# Side-chain replacements in a nanobody against Cgi121

The binder covered a mostly helical surface of Cgi121, a subunit of the EKC/KEOPS complex of *Schizosaccharomyces pombe*. One helical stretch offered hydrophobic and basic side chains followed by an acidic cluster. Another, near the C-terminus, offered small residues and leucines, and a nonpolar N-terminal loop completed the site.

Target sequence: MILPLFPETQVHVFVYENVSNCAAIHEQLISQNPIYDYAFLDAATILYKKQVYSAIIRALEDRRDEQMKTKTIHSEVILSLSPKTEISSAFRQFSMTKKSKNIVVVKIDSKLTEEEEFERLDKLVEGNRVEFSDEELQKLIDFKVLKKNYKLDPSTLENPLASILSSIALRGYS

Starting nanobody (VHH, 124 residues): QVQLVESGGGLVQAGGSLRLSCAASGRTFKSYAMGWFRRAPGKEREFVATISFKGSATFYTDSVKGRFTISRDHAKNTVSLQMNSLRPEDTAVYYCAATPGYANYSTADEYDYWGQGTRVTVSA

Here is the predicted structure of the unmutated complex.
């Protein structure tokens, strides 16, 4: 997928449910294995496609402006989901863990078609691919986690999307 | 709710310039992506330009690249479109649009808020 604001950057987003090997993936991420150069997110924290795209755009804009806080663009996407500036907090709240069951996987700067990138990723993830859609994400979200991560209160429950996206955009400026 | 008010439209000769402005009221638009669309007589609304919520990334439709410049002023809560080297085919009603975050800024369906439009007429 090509984002209009970053037409030179190919991005792919995949969703997996019922992943059985998150612990093995996590060990490879700790080991900095370059084959696992993706952003692995816990799907329990993601409700909207726009949530993921807004984090991606924030990360890419910060890279263009030479204002990245993390070492890789994929780690910057994880940070960019957070309303807070603390890197360790963002990873605790949004990254896939050993105990995750469903994941969202982001590849930035892909040189592959979506189908080719999927074939590579599918060798790494033991789970069922589902569509990257608000419908599928809604089945995988943990609303208690979402509310905690973005400090949603009753006044924002009717339209949490705008509140979440504002949090992503305003990190470090409020 | 959020309201967008365009200004700066009018009649101009081919080769001339106009500056459109879009003022936002209601909620703060610091977290919103902003864009310009236009509708020529007898045509569908088409994308013109967009700017990221941070203001550092821009995208233009091919027919306006090098001639139009989108910019935003967070302190004034405004977005501007500087239109240079205007051509008769630029004649349209120009609409300001806004949406929180990002999905696909070149698609009108991605924008939640719209202005009333300002007419630009470029005479030969």

Residues were numbered sequentially along each chain, not by an antibody scheme. All structures and effects on binding were computed from a model of the interface, and none was measured.

In the starting design, CDR1 lay against target S166 and L170, while CDR2 gathered around target E61 and reached the N-terminal loop. CDR3 touched that loop and both helical stretches. Each round made one replacement in the reference, meaning the best design so far, and was judged against it.

## Round 1: S31W

S31W weakened predicted affinity for the target, and the starting design remained the reference. In CDR1, binder S31 had rested against target S166 and hydrogen-bonded to it. Tryptophan touched target S166 and L170 but lacked that bond, and binder K30 lost its contact with L170. The large ring may have crowded its neighbor away from the helix.

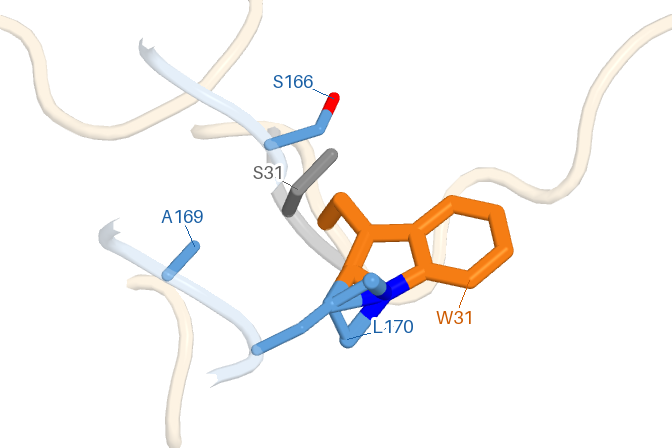
S31W, with the old side chain in gray, the new one in orange and target S166, A169 and L170 in blue. The close-ups each come from a single predicted structure, whose polar contacts are dashed; the description keeps to bonds found in a majority of the models.

## Round 2: S31N

The computed reading of S31N was a probable loss in affinity, so serine stayed. The variant could not be placed on the target with confidence, which left no contacts to explain the result or to show whether asparagine could take over the hydrogen bond to target S166.

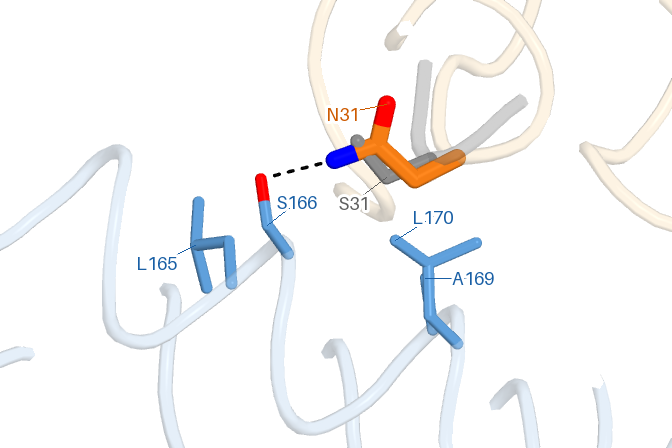
S31N beside target L165, S166, A169 and L170.

## Round 3: P100M

Under P100M, the modelled interface became neither stronger nor weaker, and the reference was unchanged. Like proline, methionine at this CDR3 position lay against target A162 and L165. Elsewhere, gains such as a hydrogen bond from binder K30 to the backbone of target Y173 came with losses such as the salt bridge from binder E110 to target K50. Either nonpolar side chain appeared adequate for this patch.

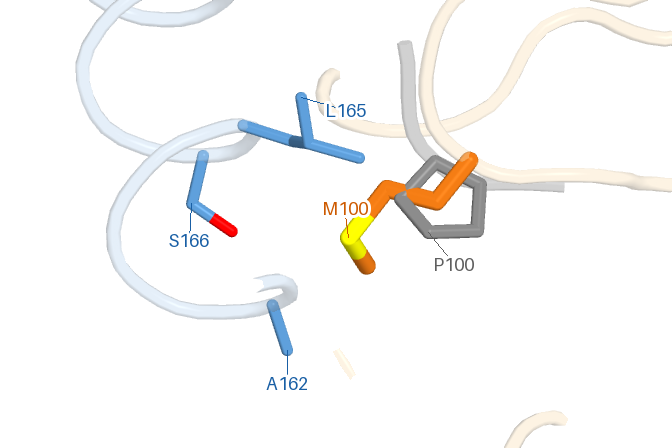
P100M beside target A162, L165 and S166.

## Round 4: S31G

The computed binding call for S31G was a slight gain, and this variant became the reference. Glycine gave up the hydrogen bond to target S166 and only grazed S166, A169 and L170, while binder S56 gained a hydrogen bond to target R64. Together with the tryptophan and asparagine results, this suggested that clearance or backbone freedom mattered more at binder position 31 than direct contact.

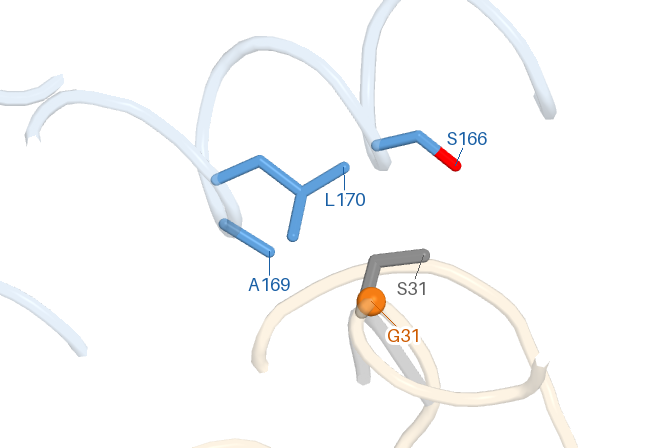
S31G beside target S166, A169 and L170.

## Round 5: F53M

F53M was predicted to disfavor complex formation and was not kept. In the reference, this CDR2 phenylalanine lay against target A169 and Y173. Methionine kept A169 and exchanged Y173 for L170. Although still hydrophobic, a flexible chain probably covered this end of the helix less effectively than a rigid aromatic face.

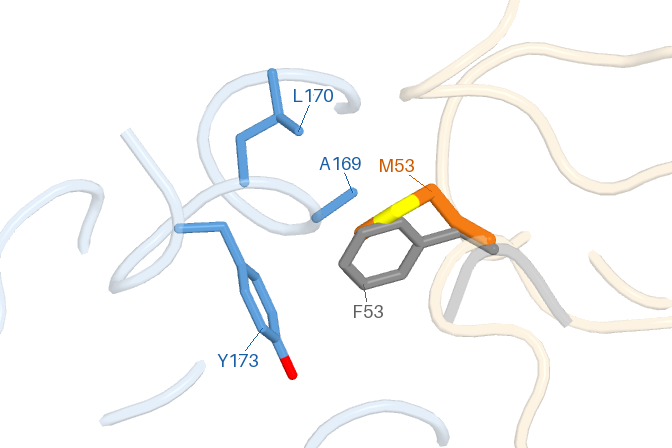
F53M beside target A169, L170 and Y173.

## Round 6: T58H

With T58H, affinity was expected to stay about the same, and threonine was retained. Both side chains at this CDR2 position only brushed target L5. Some CDR3 contacts shifted, but the position itself seemed too peripheral for the replacement to matter.

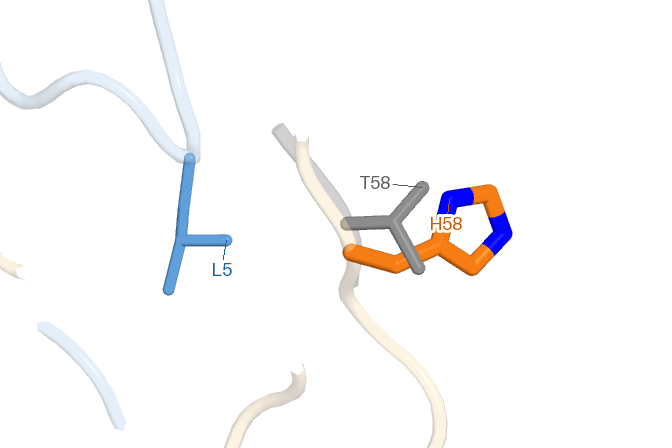
T58H beside target L5.

## Round 7: F59I

F59I left predicted affinity essentially as it was, so the reference stood. The CDR2 phenylalanine had covered target P4 and L5, whereas isoleucine reached only L5. A hydrophobic contact with L5 may have sufficed, or changes elsewhere, including a new hydrogen bond from binder K54 to target Y173, may have offset the loss.

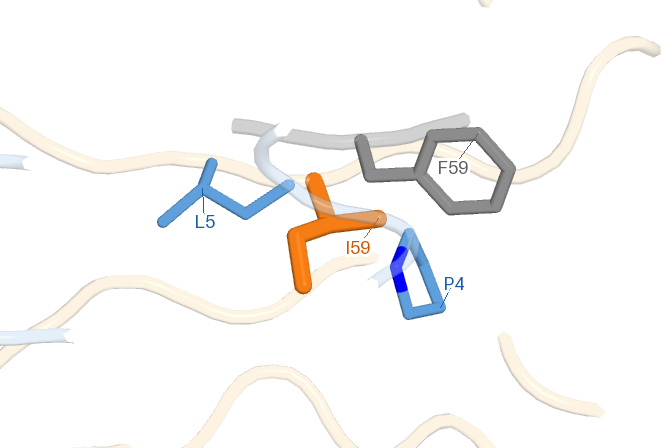
F59I beside target P4 and L5.

## Round 8: F53W

The prediction for F53W read as a large gain in affinity, and the reference became S31G/F53W. Tryptophan lay against target A169 and L170, where phenylalanine had met A169 and Y173. Binder K54 also gained packing against target D65, as did binder Y105 against target Y53. Methionine had reached the same residues as tryptophan and fared poorly, so the benefit plausibly came from the breadth and rigidity of the indole ring.

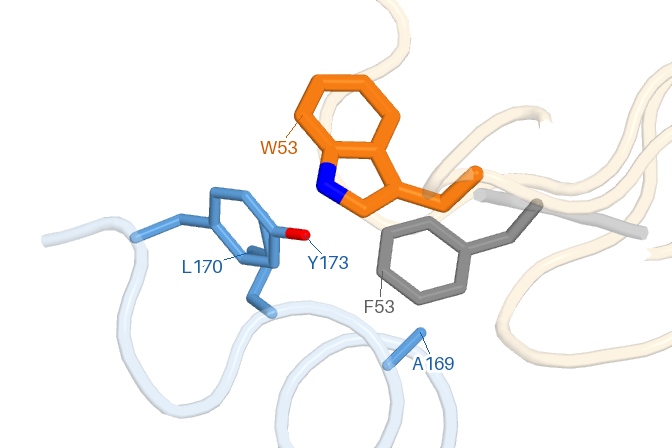
F53W beside target A169, L170 and Y173.

## Round 9: Y102Q

Under Y102Q, the modelled interface became much weaker, and tyrosine stayed. This CDR3 residue had spanned both helical stretches, touching target S54, I57, R58 and A169 and hydrogen-bonding to E61. Glutamine kept target S54 and I57, with a backbone hydrogen bond to S54, but lost the rest. Its polar amide apparently could not stand in for a broad ring tipped with a hydroxyl.

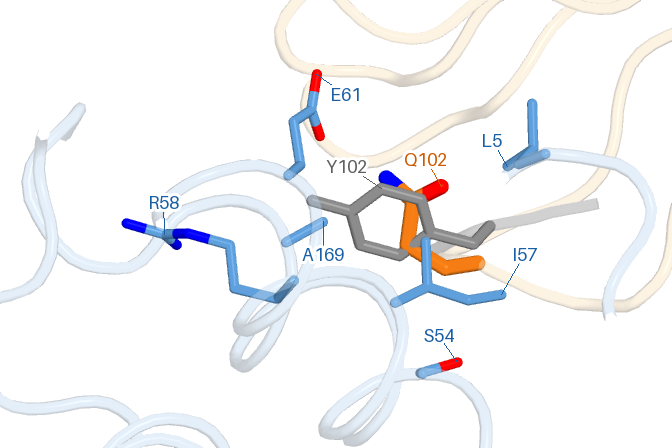
Y102Q among target L5, S54, I57, R58, E61 and A169.

## Round 10: P100F

The computed call for P100F was a large loss in binding, and the replacement was dropped. Proline had touched only target A162 in this reference, while phenylalanine also reached L165 and S166. However, binder W53 shifted off target L170, and binder A57 lost its backbone hydrogen bond to target E61. Since methionine had been tolerated earlier, rigid bulk seemed a likelier cause than the removal of proline.

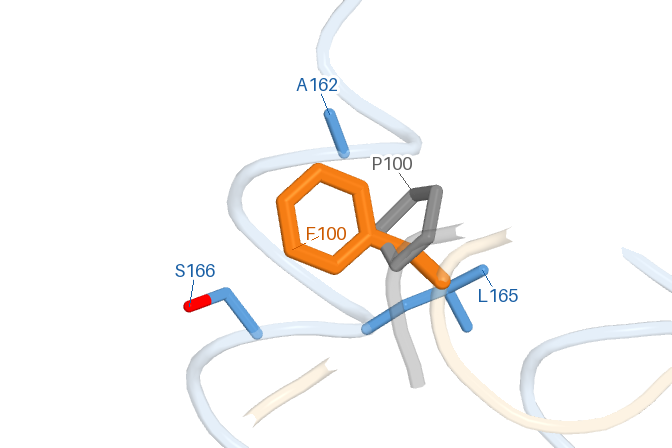
P100F beside target A162, L165 and S166.

## Round 11: N104E

By the prediction, N104E likely disfavored complex formation, and the reference held. In CDR3, asparagine had rested on target Y53 and I57. Glutamate kept both, reached target K50 and hydrogen-bonded to target S54, while binder Y105 lost contact with Y53. The added contacts did not explain the decline. One possible cost was burying a charge against a largely nonpolar patch without forming a salt bridge.

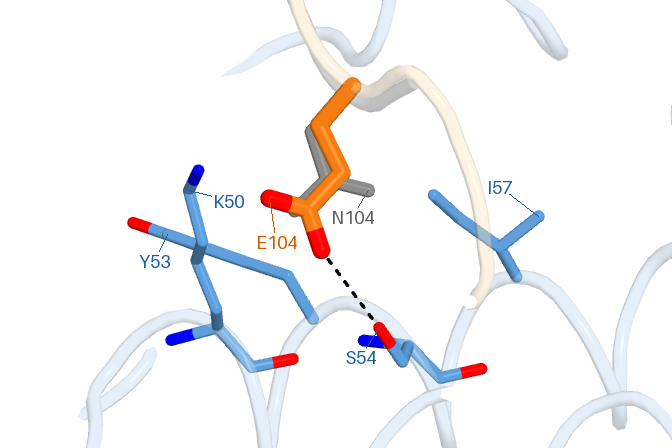
N104E beside target K50, Y53, S54 and I57.

## Round 12: N104I

With N104I, affinity was expected to increase, and the reference became S31G/F53W/N104I. Isoleucine kept asparagine's contacts with target Y53 and I57 and added K50. Binder Y32 also came to touch target S166, and binder Y102 reached target L5. Glutamate had packed against the same residues as isoleucine, which suggested that this patch rewarded hydrophobic character more than hydrogen bonding.

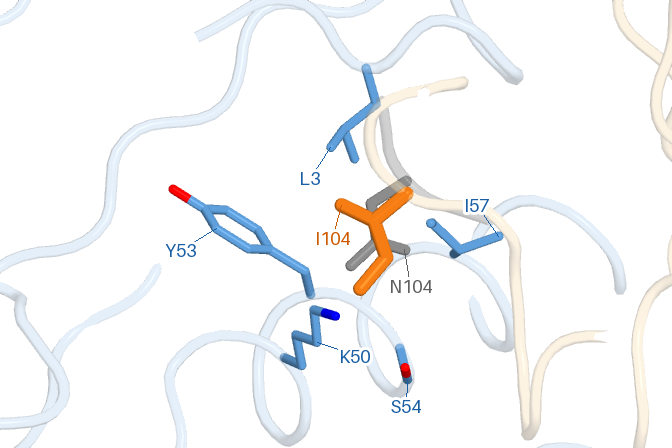
N104I beside target L3, K50, Y53, S54 and I57.

## Round 13: S52H

S52H sharply weakened predicted affinity and was not carried forward. The CDR2 serine had hydrogen-bonded to target E61. Histidine kept such a bond and also pressed against E61, but binder K54 lost both its packing there and its salt bridge to target D62. The larger ring probably disrupted a closely fitted polar network around the acidic cluster.

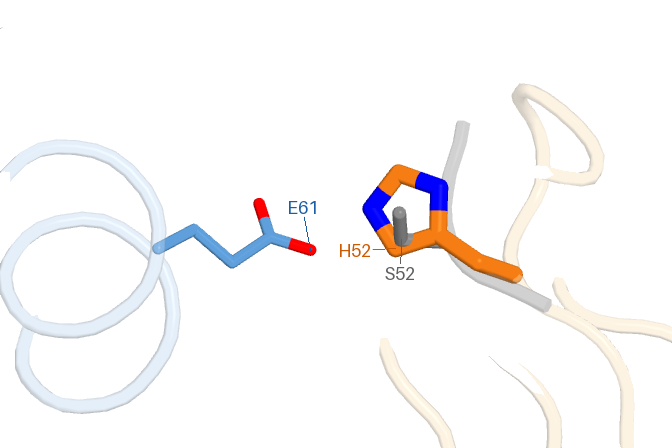
S52H beside target E61.

## Round 14: Y102L

The computed reading of Y102L was a large loss in affinity, leaving the reference unchanged. Leucine retained contact with target S54, I57 and R58, but lost L5, A169 and E61, including tyrosine's hydrogen bond to the last. As both glutamine and leucine had fallen well short, the position appeared to need the reach of the aromatic ring, its hydroxyl, or both.

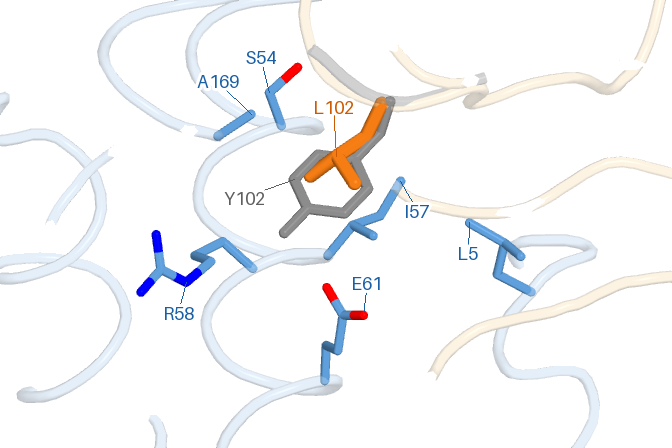
Y102L among target L5, S54, I57, R58, E61 and A169.

## The S31G/F53W/N104I design

The best design of the series carried S31G/F53W/N104I. It was predicted to bind far better than the start, and its interface was modelled with confidence.

Final sequence: QVQLVESGGGLVQAGGSLRLSCAASGRTFKGYAMGWFRRAPGKEREFVATISWKGSATFYTDSVKGRFTISRDHAKNTVSLQMNSLRPEDTAVYYCAATPGYAIYSTADEYDYWGQGTRVTVSA

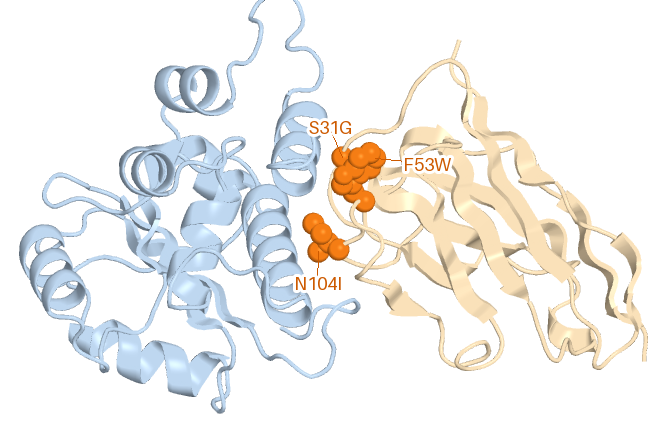
The whole final complex, with the target in pale blue, the binder in pale orange and the side chains that differ from the start as orange spheres.

## What the predictions favored against Cgi121

The predictions favored an interface carried by large aromatic residues, a hydrophobic contact in CDR3 and a polar network in CDR2. Binder position 53 did best with tryptophan over target A169 and L170. Position 102 called for tyrosine, which spanned the helices and bonded to target E61, and position 104 preferred nonpolar isoleucine against target K50, Y53 and I57. A small serine at binder position 52 suited the network in which binder S56 and A57 also bonded to target E61, and binder K54 paired with target D62 and D65. Those neighboring binder residues were not varied, so their importance was inferred from contacts alone.

Glycine was slightly preferred at binder position 31, while histidine at 58, isoleucine at 59 and methionine at 100 were tolerated without benefit. The predictions argued against larger side chains at 31 and 52, an aromatic ring at 100, a negative charge at 104 and loss of the ring at 53 or 102. Extra contacts at the replaced residue were a poor guide when they came with mismatched chemistry or displaced neighbors.